# An antibody Fv against a SIS domain protein

The starting design is an antibody Fv that lies across helices, strands and loops of a SIS domain-containing protein from Actinomycetes. All structures and binding effects described here come from computation, not experiment.

Target: MTAEQTTFLGTGWTIGLAHEAALKNREASQSWTESYPAMDYRHGPIAIAAPNRVVWAFGPLPEGLAEQIETTGAGAVEPAIDPLASLVLAQRVALERALARGLDPDHPRSLTRSVIL

Starting design: VH: EVQLQESGPSLVKPSQTLSLTCSVTGDSISKHYWSWIRKFPGNKLEYMGYINYDGDTYYHPSLKSRISITRDTSKNQYYLQLNSVTTEDTATYYCARFNGYYWGQGTSVTVSS VL: DIVLTQSPATLSVTPGDSVSLSCRASQSVIIFLHWYQQKSHESPRLLIKYASQRLSGIPSRFSGSGSGTDFTLSINSVETEDFGMYFCQQTLTNNRTFGGGTKLEIK

Predicted complex (target, then binder):
């Protein structure tokens, strides 16, 4: 069983957007989030990527990184939209994932922090 | 080039165990997550489960009591075992790399007396 | 469990027509919705991931849109090689549920 987790990646000016997305997700939903410059991700932080975990890129990923993320079973989300719009989308997605955890039909009022099969 | 190929019997009797092999070339099953999916008559697809590079598995809850996914890294193969089959298990079975980029050709299995 | 309902079940068109295929989820899948094509006697082929991200090598006439519960696969100017089955799949939950499919056929 793999705990839900989201990693936000940025390059250049969008690194700040990645950090903002991670902070807002932690604050809004108490989610496990991390953020990195995209160029640093494959050199260690990628080790926690797994199914049910998401890597959200603000801008194009460095060459070969999307394939590396695939090998982990994680999802690589790379919206082809304005990075500020992508930040809004990322925050909305994080909120909706937190609400979906709370709607587990087997445990409708269970703890929302963990994924139960 | 990554290729997956299913093999196994095309006919299985009710109450028996269905056993299929996925042979992988062009990639190592010690990397990635590897899935089994089946397509029923009438074009309904069902995700059955996966095995990963560490041998960890996930099984669809409706199959959990009957399904086993295993691997042999020395042969670069992974396997599906489905116990106590019925005619409702008649389907085309696919092996696939987890995120859907590579699929086998599929193997048709009929469960019939 | 999340149910994906695809409509129409069959769509009959002439090459050159533009079409839209619908996938509706019983509860929000956010953007964790993917589209596959399966032609006769072939394996499924991933076209679109995460609602709108077209895979490399997929023709630009294919596009995806939507979020939440309502998703659309659009094909601008259908070509003869496009006929076949189209499936949506959600991956928000571990069950990774598929829709029932839409058959795109020649009129």
């Amino acid at each position: 069983m793999t705990a839900e987790q989201t990693t936000f990646l940025g390059t250049g000016w969008t690194i700040g957007l990645a950090h903002e997305a991670a902070l807002k997700n932690r604050e809004a939903s108490q989610s496990w989030t991390e953020s990195y410059p995209a160029m640093d991700y494959r050199h260690g932080p990628i080790a926690i990527a797994a199914p049910n975990r998401v890597v959200w890129a603000f801008g194009p990923l460095p060459e070969g990184l999307a394939e590396q993320i695939e090998t982990t079973g994680a999802g690589a989300v790379e919206p082809a939209i304005d990075p500020l719009a992508s930040l809004v989308l990322a925050q909305r997605v994080a909120l909706e994932r937190a609400l979906a955890r709370g709607l587990d039909p087997d445990h409708p009022r269970s703890l929302t922090r963990s994924v139960i099969l | 080039e990554v290729q997956l190929q299913e093999s196994g019997p095309s006919l299985v009797k009710p109450s028996q165990t269905l056993s299929l092999t996925c042979s992988v070339t062009g990639d190592s099953i010690s990397k990635h997550y590897w899935s089994w999916i089946r397509k029923f008559p009438g074009n309904k697809l069902e995700y059955m489960g996966y095995i990963n590079y560490d041998g960890d598995t996930y099984y669809h809850p409706s199959l959990k009591s009957r399904i086993s996914i295993t691997r042999d890294t020395s042969k670069n193969q992974y396997y599906l075992q489905l116990n106590s089959v019925t005619t409702e298990d008649t389907a085309t079975y696919y092996c696939a790399r987890f995120n859907g980029y590579y699929w086998g050709q599929g193997t048709s299995v009929t469960v019939s007396s | 469990d999340i149910v994906l309902t695809q409509s129409p079940a069959t769509l009959s068109v002439t090459p050159g027509d533009s079409v839209s295929l619908s996938c509706r989820a019983s509860q929000s899948v956010i953007i964790f919705l993917h589209w596959y094509q399966q032609k006769s006697h072939e394996s499924p082929r991933l076209l679109i991931k995460y609602a709108s991200q077209r895979l490399s090598g997929i023709p630009s006439r294919f596009s995806g849109s939507g979020s939440g519960t309502d998703f659309t696969l659009s094909i601008n100017s259908v070509e003869t090689e496009d006929f076949g089955m189209y499936f949506c799949q959600q991956t928000l939950t571990n069950n990774r549920t598929f829709g029932g499919g839409t058959k795109l056929e020649i009129k």

Numbering is sequential along each chain. Binder residues are marked heavy or light, and all others belong to the target. The heavy chain covers Pro51 and the stretch from Glu70 to Gly73, while the light chain spans the strands around Val54 and Val77 and the helix bearing Val93, Glu96 and Arg97. Each variant is compared with the parent, the best design so far.

## Light CDR1 and CDR3

The first variant is light I30S + F32Q + L92H. Light Ile30 rests on Val93, Glu96 and Arg97, light Phe32 on Val54, Val93 and Arg97, and light Leu92 grazes Arg97. The variant is predicted to bind far better and becomes the parent.

Light Gln32 retains Val54 and hydrogen-bonds to the Asn52 backbone, light His92 meets Glu4, and light Ser30 only brushes the helix. Light Ile31 gains Val77, while light Ser67 and the light Gly68 backbone hydrogen-bond to Glu96. Smaller or more polar side chains may suit this partly charged surface, though no substitution can be credited alone.

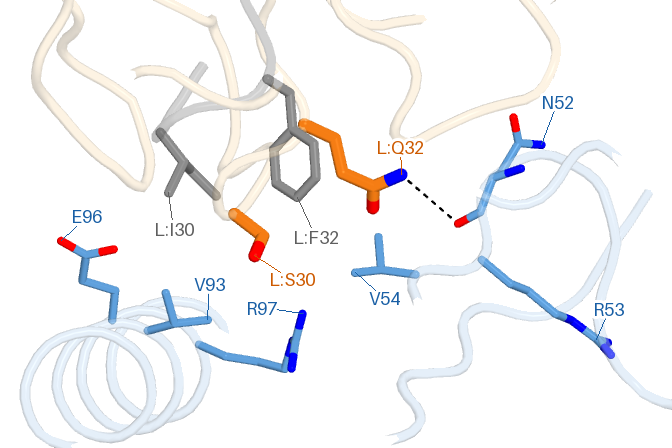
Light F32Q + I30S near Asn52, Val54, Val93 and Arg97, with old side chains gray, new ones orange and target residues blue. Only one of the repeated predictions is pictured each time, with dashes for its possible hydrogen bonds; the description keeps to bonds found in a majority of the models.

## The heavy loops and light CDR2

Heavy N99S + light Y50F alters an asparagine lying against Glu70 and a tyrosine covering Gly75 and Val77. The pair is expected to hurt greatly, and no reliable pose emerges. The shorter serine or the missing tyrosine hydroxyl could be responsible.

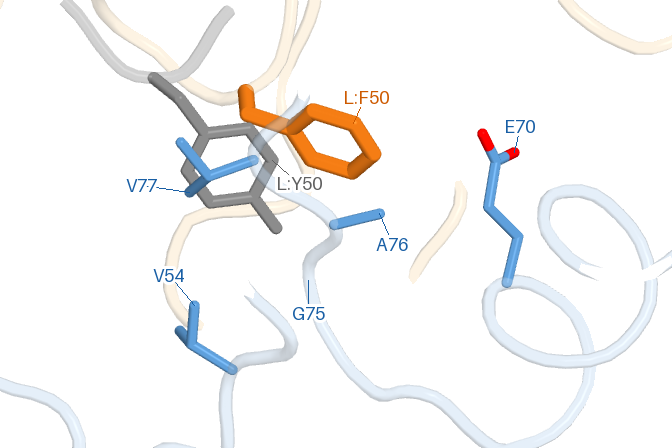
Light Y50F beside Val54, Gly75 and Val77.

In heavy H32L + F98T, the histidine being replaced touches Thr71, and the phenylalanine lies on Pro51 and Gly73. Predicted binding is much worse, with no dependable placement. Flat rings may cover the proline and exposed glycine backbone better than branched side chains do.

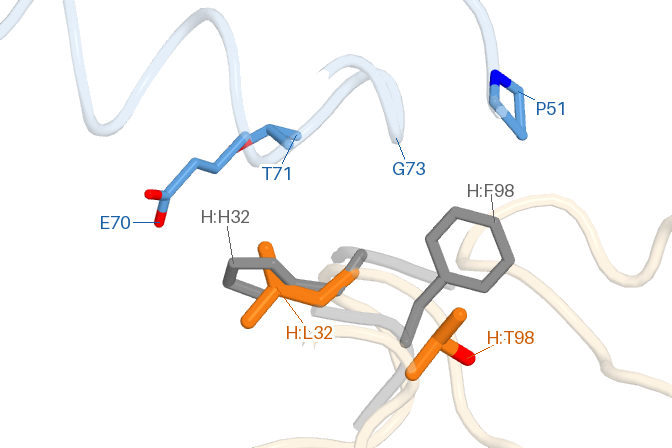
Heavy H32L + F98T with Pro51, Thr71 and Gly73.

Heavy Y33L + light Y50D replaces two tyrosines, the heavy one on Pro51, Thr72 and Gly73, the light one on Gly75 and Val77. This is predicted to impair binding. Heavy Leu33 loses Thr72 and light Asp50 loses Gly75. Light Lys49 gains a hydrogen bond to the Ala76 backbone, but light Asn94 loses its bond to Asn52, and light Gln53 leaves Val77. A short, charged aspartate is probably a poor cover for a nonpolar strand surface.

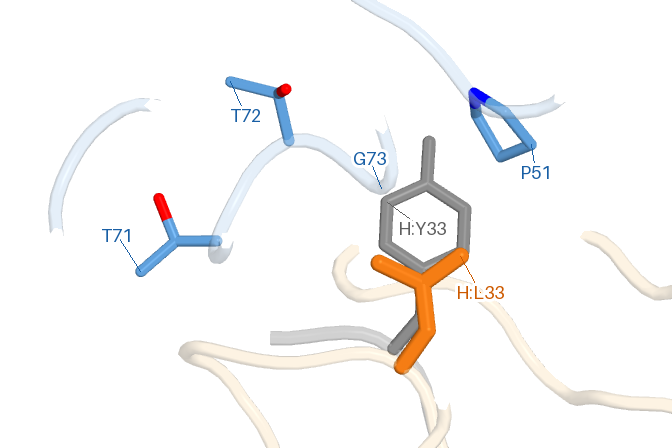
Heavy Y33L against Pro51, Thr72 and Gly73.

Next comes light Q53N + T93N. Light Gln53 lies along Val77 and Glu78 and hydrogen-bonds to the Glu78 backbone, whereas light Thr93 just skims Asn52. The variant is predicted to bind far worse and has no trustworthy pose. An amide one carbon shorter may fail to reach that backbone.

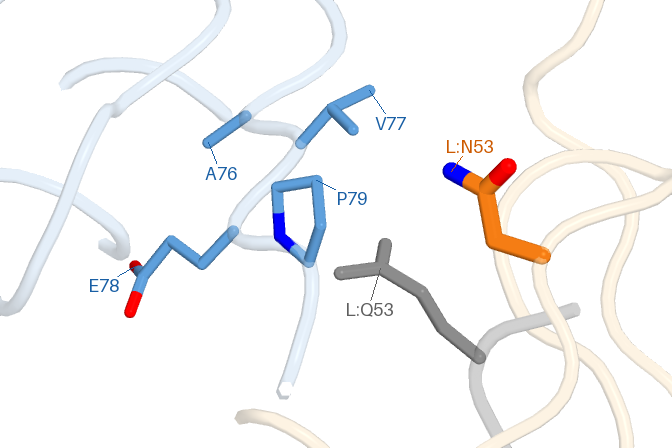
Light Q53N alongside Val77 and Glu78.

Heavy F98M + light T93L changes the ring on Pro51 and Gly73 along with the threonine near Asn52. The combination is expected to hurt badly. The Fv sits differently, with heavy Met98 on Glu67 and light Leu93 making no lasting contact. The phenylalanine may help fix the original orientation.

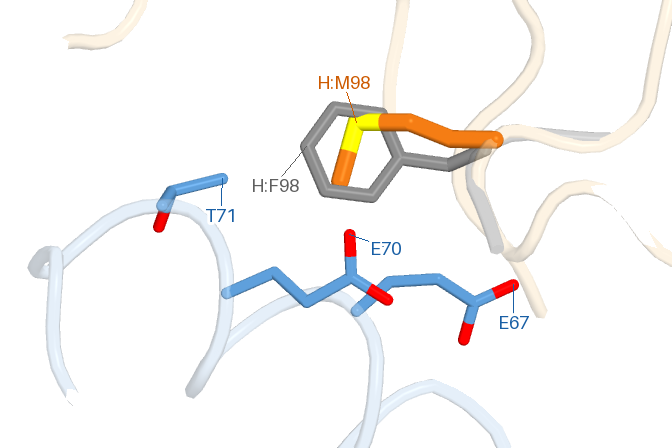
Heavy F98M near Glu67, Glu70 and Thr71, with the parent superposed on the variant's pose.

## The light-chain rim and heavy CDR3

Light S28H + T91V involves a serine with no persistent contact in the parent and a threonine that grazes Asn52. The pair is expected to help and is carried forward. Light His28 lies against Glu96, Arg97 and Ala100, while light Val91 still only grazes Asn52. The larger polar ring plausibly bridges a gap to the helix, although the valine could also contribute.

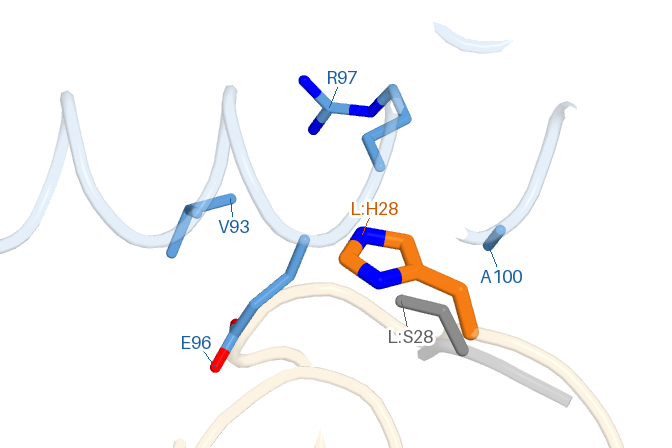
Light S28H facing Glu96, Arg97 and Ala100.

Light S30Q + Q53W enlarges the serine that brushes Val93 and Arg97 and the glutamine bonded to the Glu78 backbone. Binding is predicted to be much worse, and the pose becomes uncertain. Either residue could crowd the interface, and tryptophan, like asparagine, may be unable to reproduce the glutamine's bond.

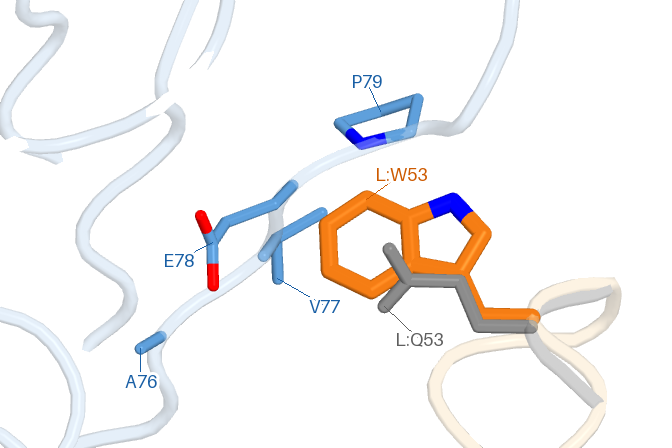
Light Q53W near Val77, Glu78 and Pro79, superposed on the parent's pose.

Heavy N99P + light S52I replaces an asparagine that now scarcely reaches Glu70 and a serine with no stable contact. This is predicted to improve binding, giving a new parent.

Light Ile52 settles on Pro79 and Leu89, and light Ile31 also reaches Leu89. Heavy Pro99 sits against Glu70, which heavy Tyr101 now touches and hydrogen-bonds to. Isoleucine likely buries a hydrophobic patch, and proline may stiffen the loop in a useful shape, but their shares cannot be separated.

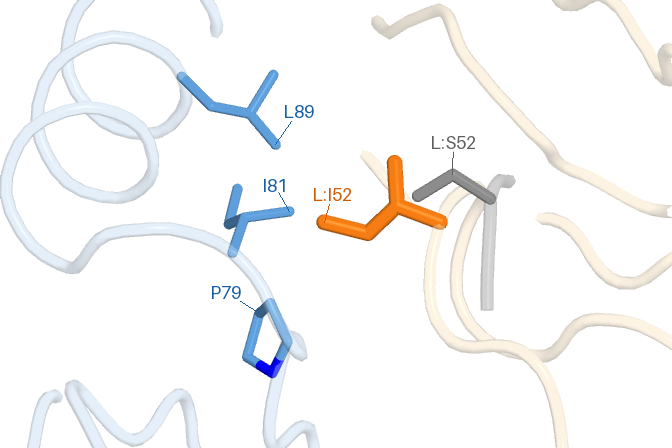
Light S52I next to Pro79, Ile81 and Leu89.

Heavy P99N + light K49R changes the proline on Glu70 and a framework lysine that, in this parent, forms a salt bridge with Glu70 and a hydrogen bond to the Ala76 backbone. The pair is predicted to impair binding severely, leaving no credible pose. Earlier parents accommodate heavy Asn99, so suspicion falls on arginine, whose broad tip may not fit despite having the same charge.

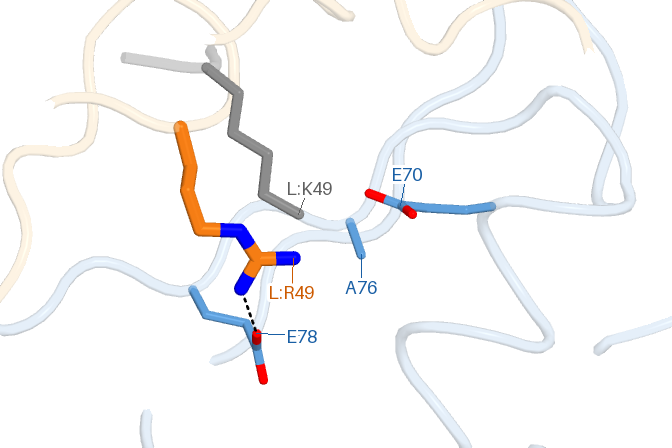
Light K49R with Glu70, Ala76 and Glu78.

Light H28S + Q32G + I52S shrinks the histidine on Glu96, Arg97 and Ala100, the glutamine on Asn52 and Val54, and the isoleucine on Pro79 and Leu89. The variant is predicted to bind far worse. None of the replacements holds a contact. Light Gln53 gains Val77, but light Ile31 loses Leu89 and light His92 loses a hydrogen bond to Glu4. The small residues probably cannot span these gaps.

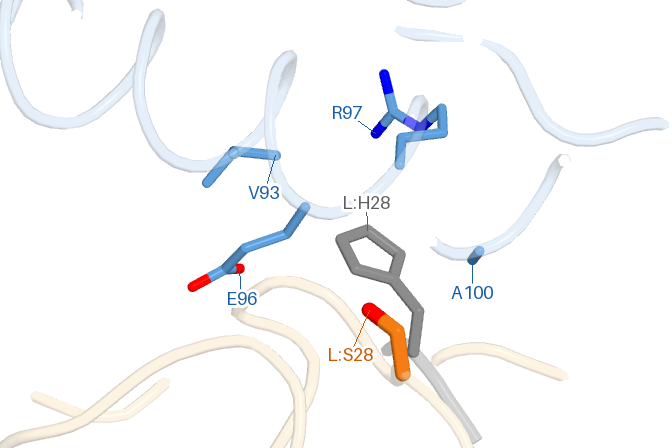
Light H28S opposite Glu96, Arg97 and Ala100.

## Around Pro51 and Glu70

Heavy Y33E + light Y50R returns to the tyrosine on Pro51, Thr72 and Gly73 and to its light-chain counterpart, which now covers Val54, Gly75 and Val77 and hydrogen-bonds to the Gly75 backbone. The substitutions are expected to hurt greatly, and the Fv cannot be placed reliably. Burying charges against these uncharged surfaces is probably costly.

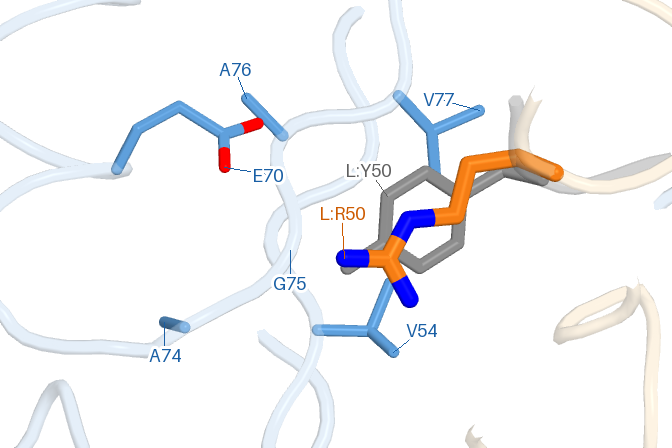
Light Y50R near Val54, Gly75 and Val77.

Heavy Y33H + Y101K alters the same heavy tyrosine and the one hydrogen-bonded to Glu70. Predicted binding is about the same, so the parent stays. Heavy His33 keeps Pro51 and Gly73, but heavy Lys101 finds no steady partner. Heavy Phe98 loses Pro51, and light Tyr50 loses Val54. New contacts may compensate: heavy Lys31 meets Thr71, while heavy His32 touches Glu70 and forms a backbone-to-backbone hydrogen bond with Thr71.

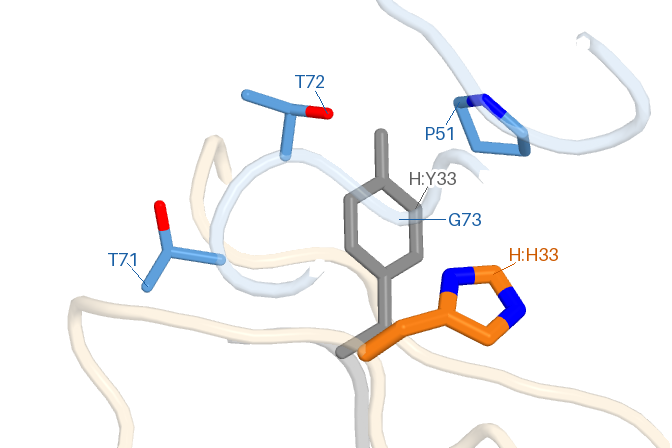
Heavy Y33H by Pro51, Thr72 and Gly73.

Heavy Y50P + light K49P replaces a tyrosine that skims Pro51 and the lysine linking Glu70 and Ala76. The variant is predicted to bind much worse, without a convincing pose. Proline cannot make the lysine's bonds, and either substitution could distort an antibody strand.

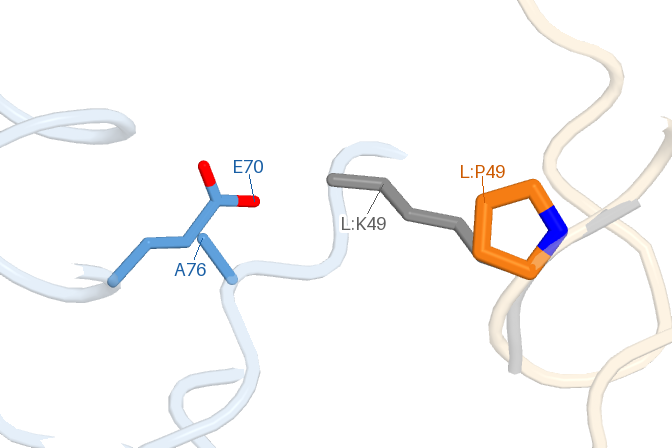
Light K49P near Glu70 and Ala76, superposed on the parent's pose.

Light K49A + V91M + T93S changes that lysine and two residues grazing Asn52. This is predicted to impair binding sharply, again with no reliable pose. Losing the lysine's charge and reach is a plausible cause, though the methionine or serine could also interfere.

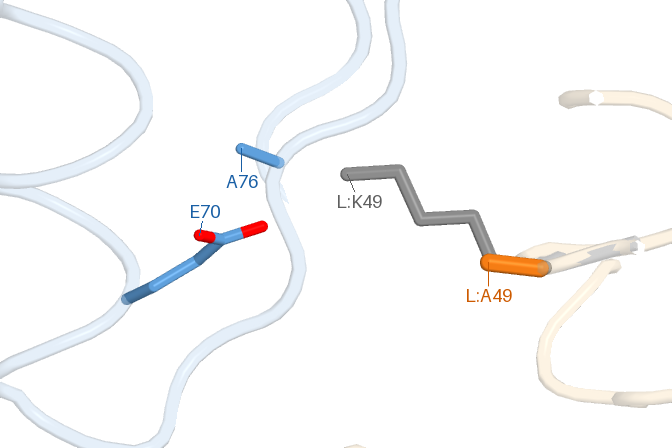
Light K49A beside Glu70 and Ala76, overlaid on the parent's pose.

Heavy Y33L + light H28Q + T93A replaces the tyrosine on Pro51, Thr72 and Gly73, the histidine on Glu96, Arg97 and Ala100, and the threonine near Asn52. Binding is expected to change little, and the parent is retained.

Heavy Leu33 keeps Pro51 and Gly73, light Gln28 keeps Arg97 and Ala100, and light Ala93 still skims Asn52. Heavy Phe98 again loses Pro51 and light Tyr50 loses Val54, perhaps offset by heavy Lys31 reaching Thr71 and heavy His32 bonding to the Glu70 backbone. Leucine's acceptability here suggests that light Y50D drives the loss in their earlier pairing.

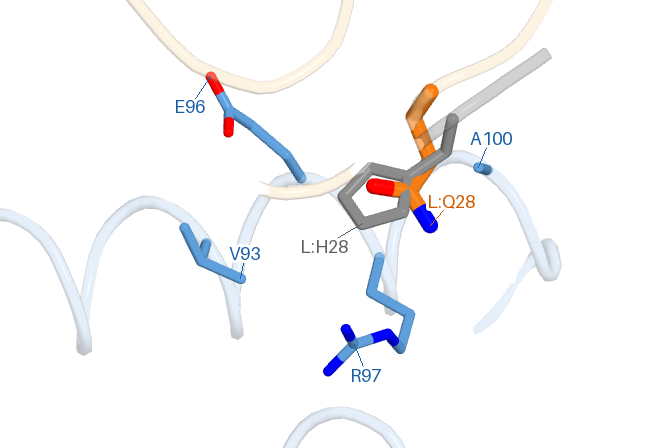
Light H28Q at Glu96, Arg97 and Ala100.

## What the target asks of a binder

The best design carries heavy N99P and light S28H + I30S + F32Q + S52I + T91V + L92H. It is predicted to bind far better than the start, with a confidently modelled interface.

Final design: VH: EVQLQESGPSLVKPSQTLSLTCSVTGDSISKHYWSWIRKFPGNKLEYMGYINYDGDTYYHPSLKSRISITRDTSKNQYYLQLNSVTTEDTATYYCARFPGYYWGQGTSVTVSS VL: DIVLTQSPATLSVTPGDSVSLSCRASQHVSIQLHWYQQKSHESPRLLIKYAIQRLSGIPSRFSGSGSGTDFTLSINSVETEDFGMYFCQQVHTNNRTFGGGTKLEIK

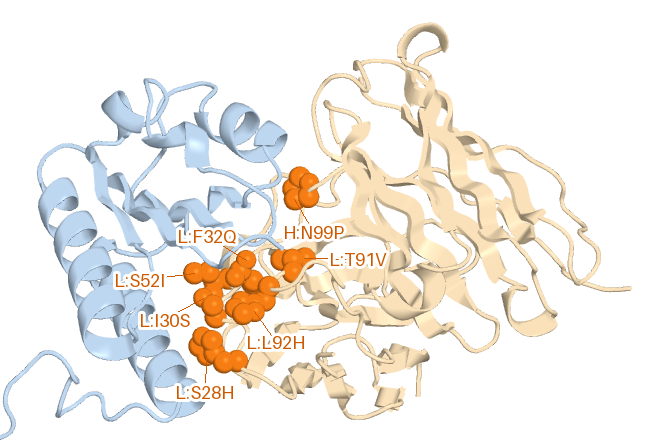
The final complex, with the target pale blue, the binder pale orange and side chains that differ from the start as orange spheres.

Every variant combines substitutions, so preferences at single positions remain inferences. The predictions favor aromatic cover from heavy Phe98 over Pro51 and Gly73, and from light Tyr50 over Val54, Gly75 and Val77. They favor light Lys49 and heavy Pro99 at Glu70, and glutamines at light 32 and 53 to reach the Asn52 and Glu78 backbones.

At the rim, they favor hydrophobic light Ile52 on Pro79 and Leu89, light His92 by Glu4, a small residue at light 30, and histidine or glutamine at light 28 against the helix. Heavy 33 appears to accept tyrosine, histidine or leucine. They argue against charges at heavy 33 or light 50, against shrinking the rim residues that reach the target, and against assuming that similar side chains are interchangeable at light 49, 50 or 53.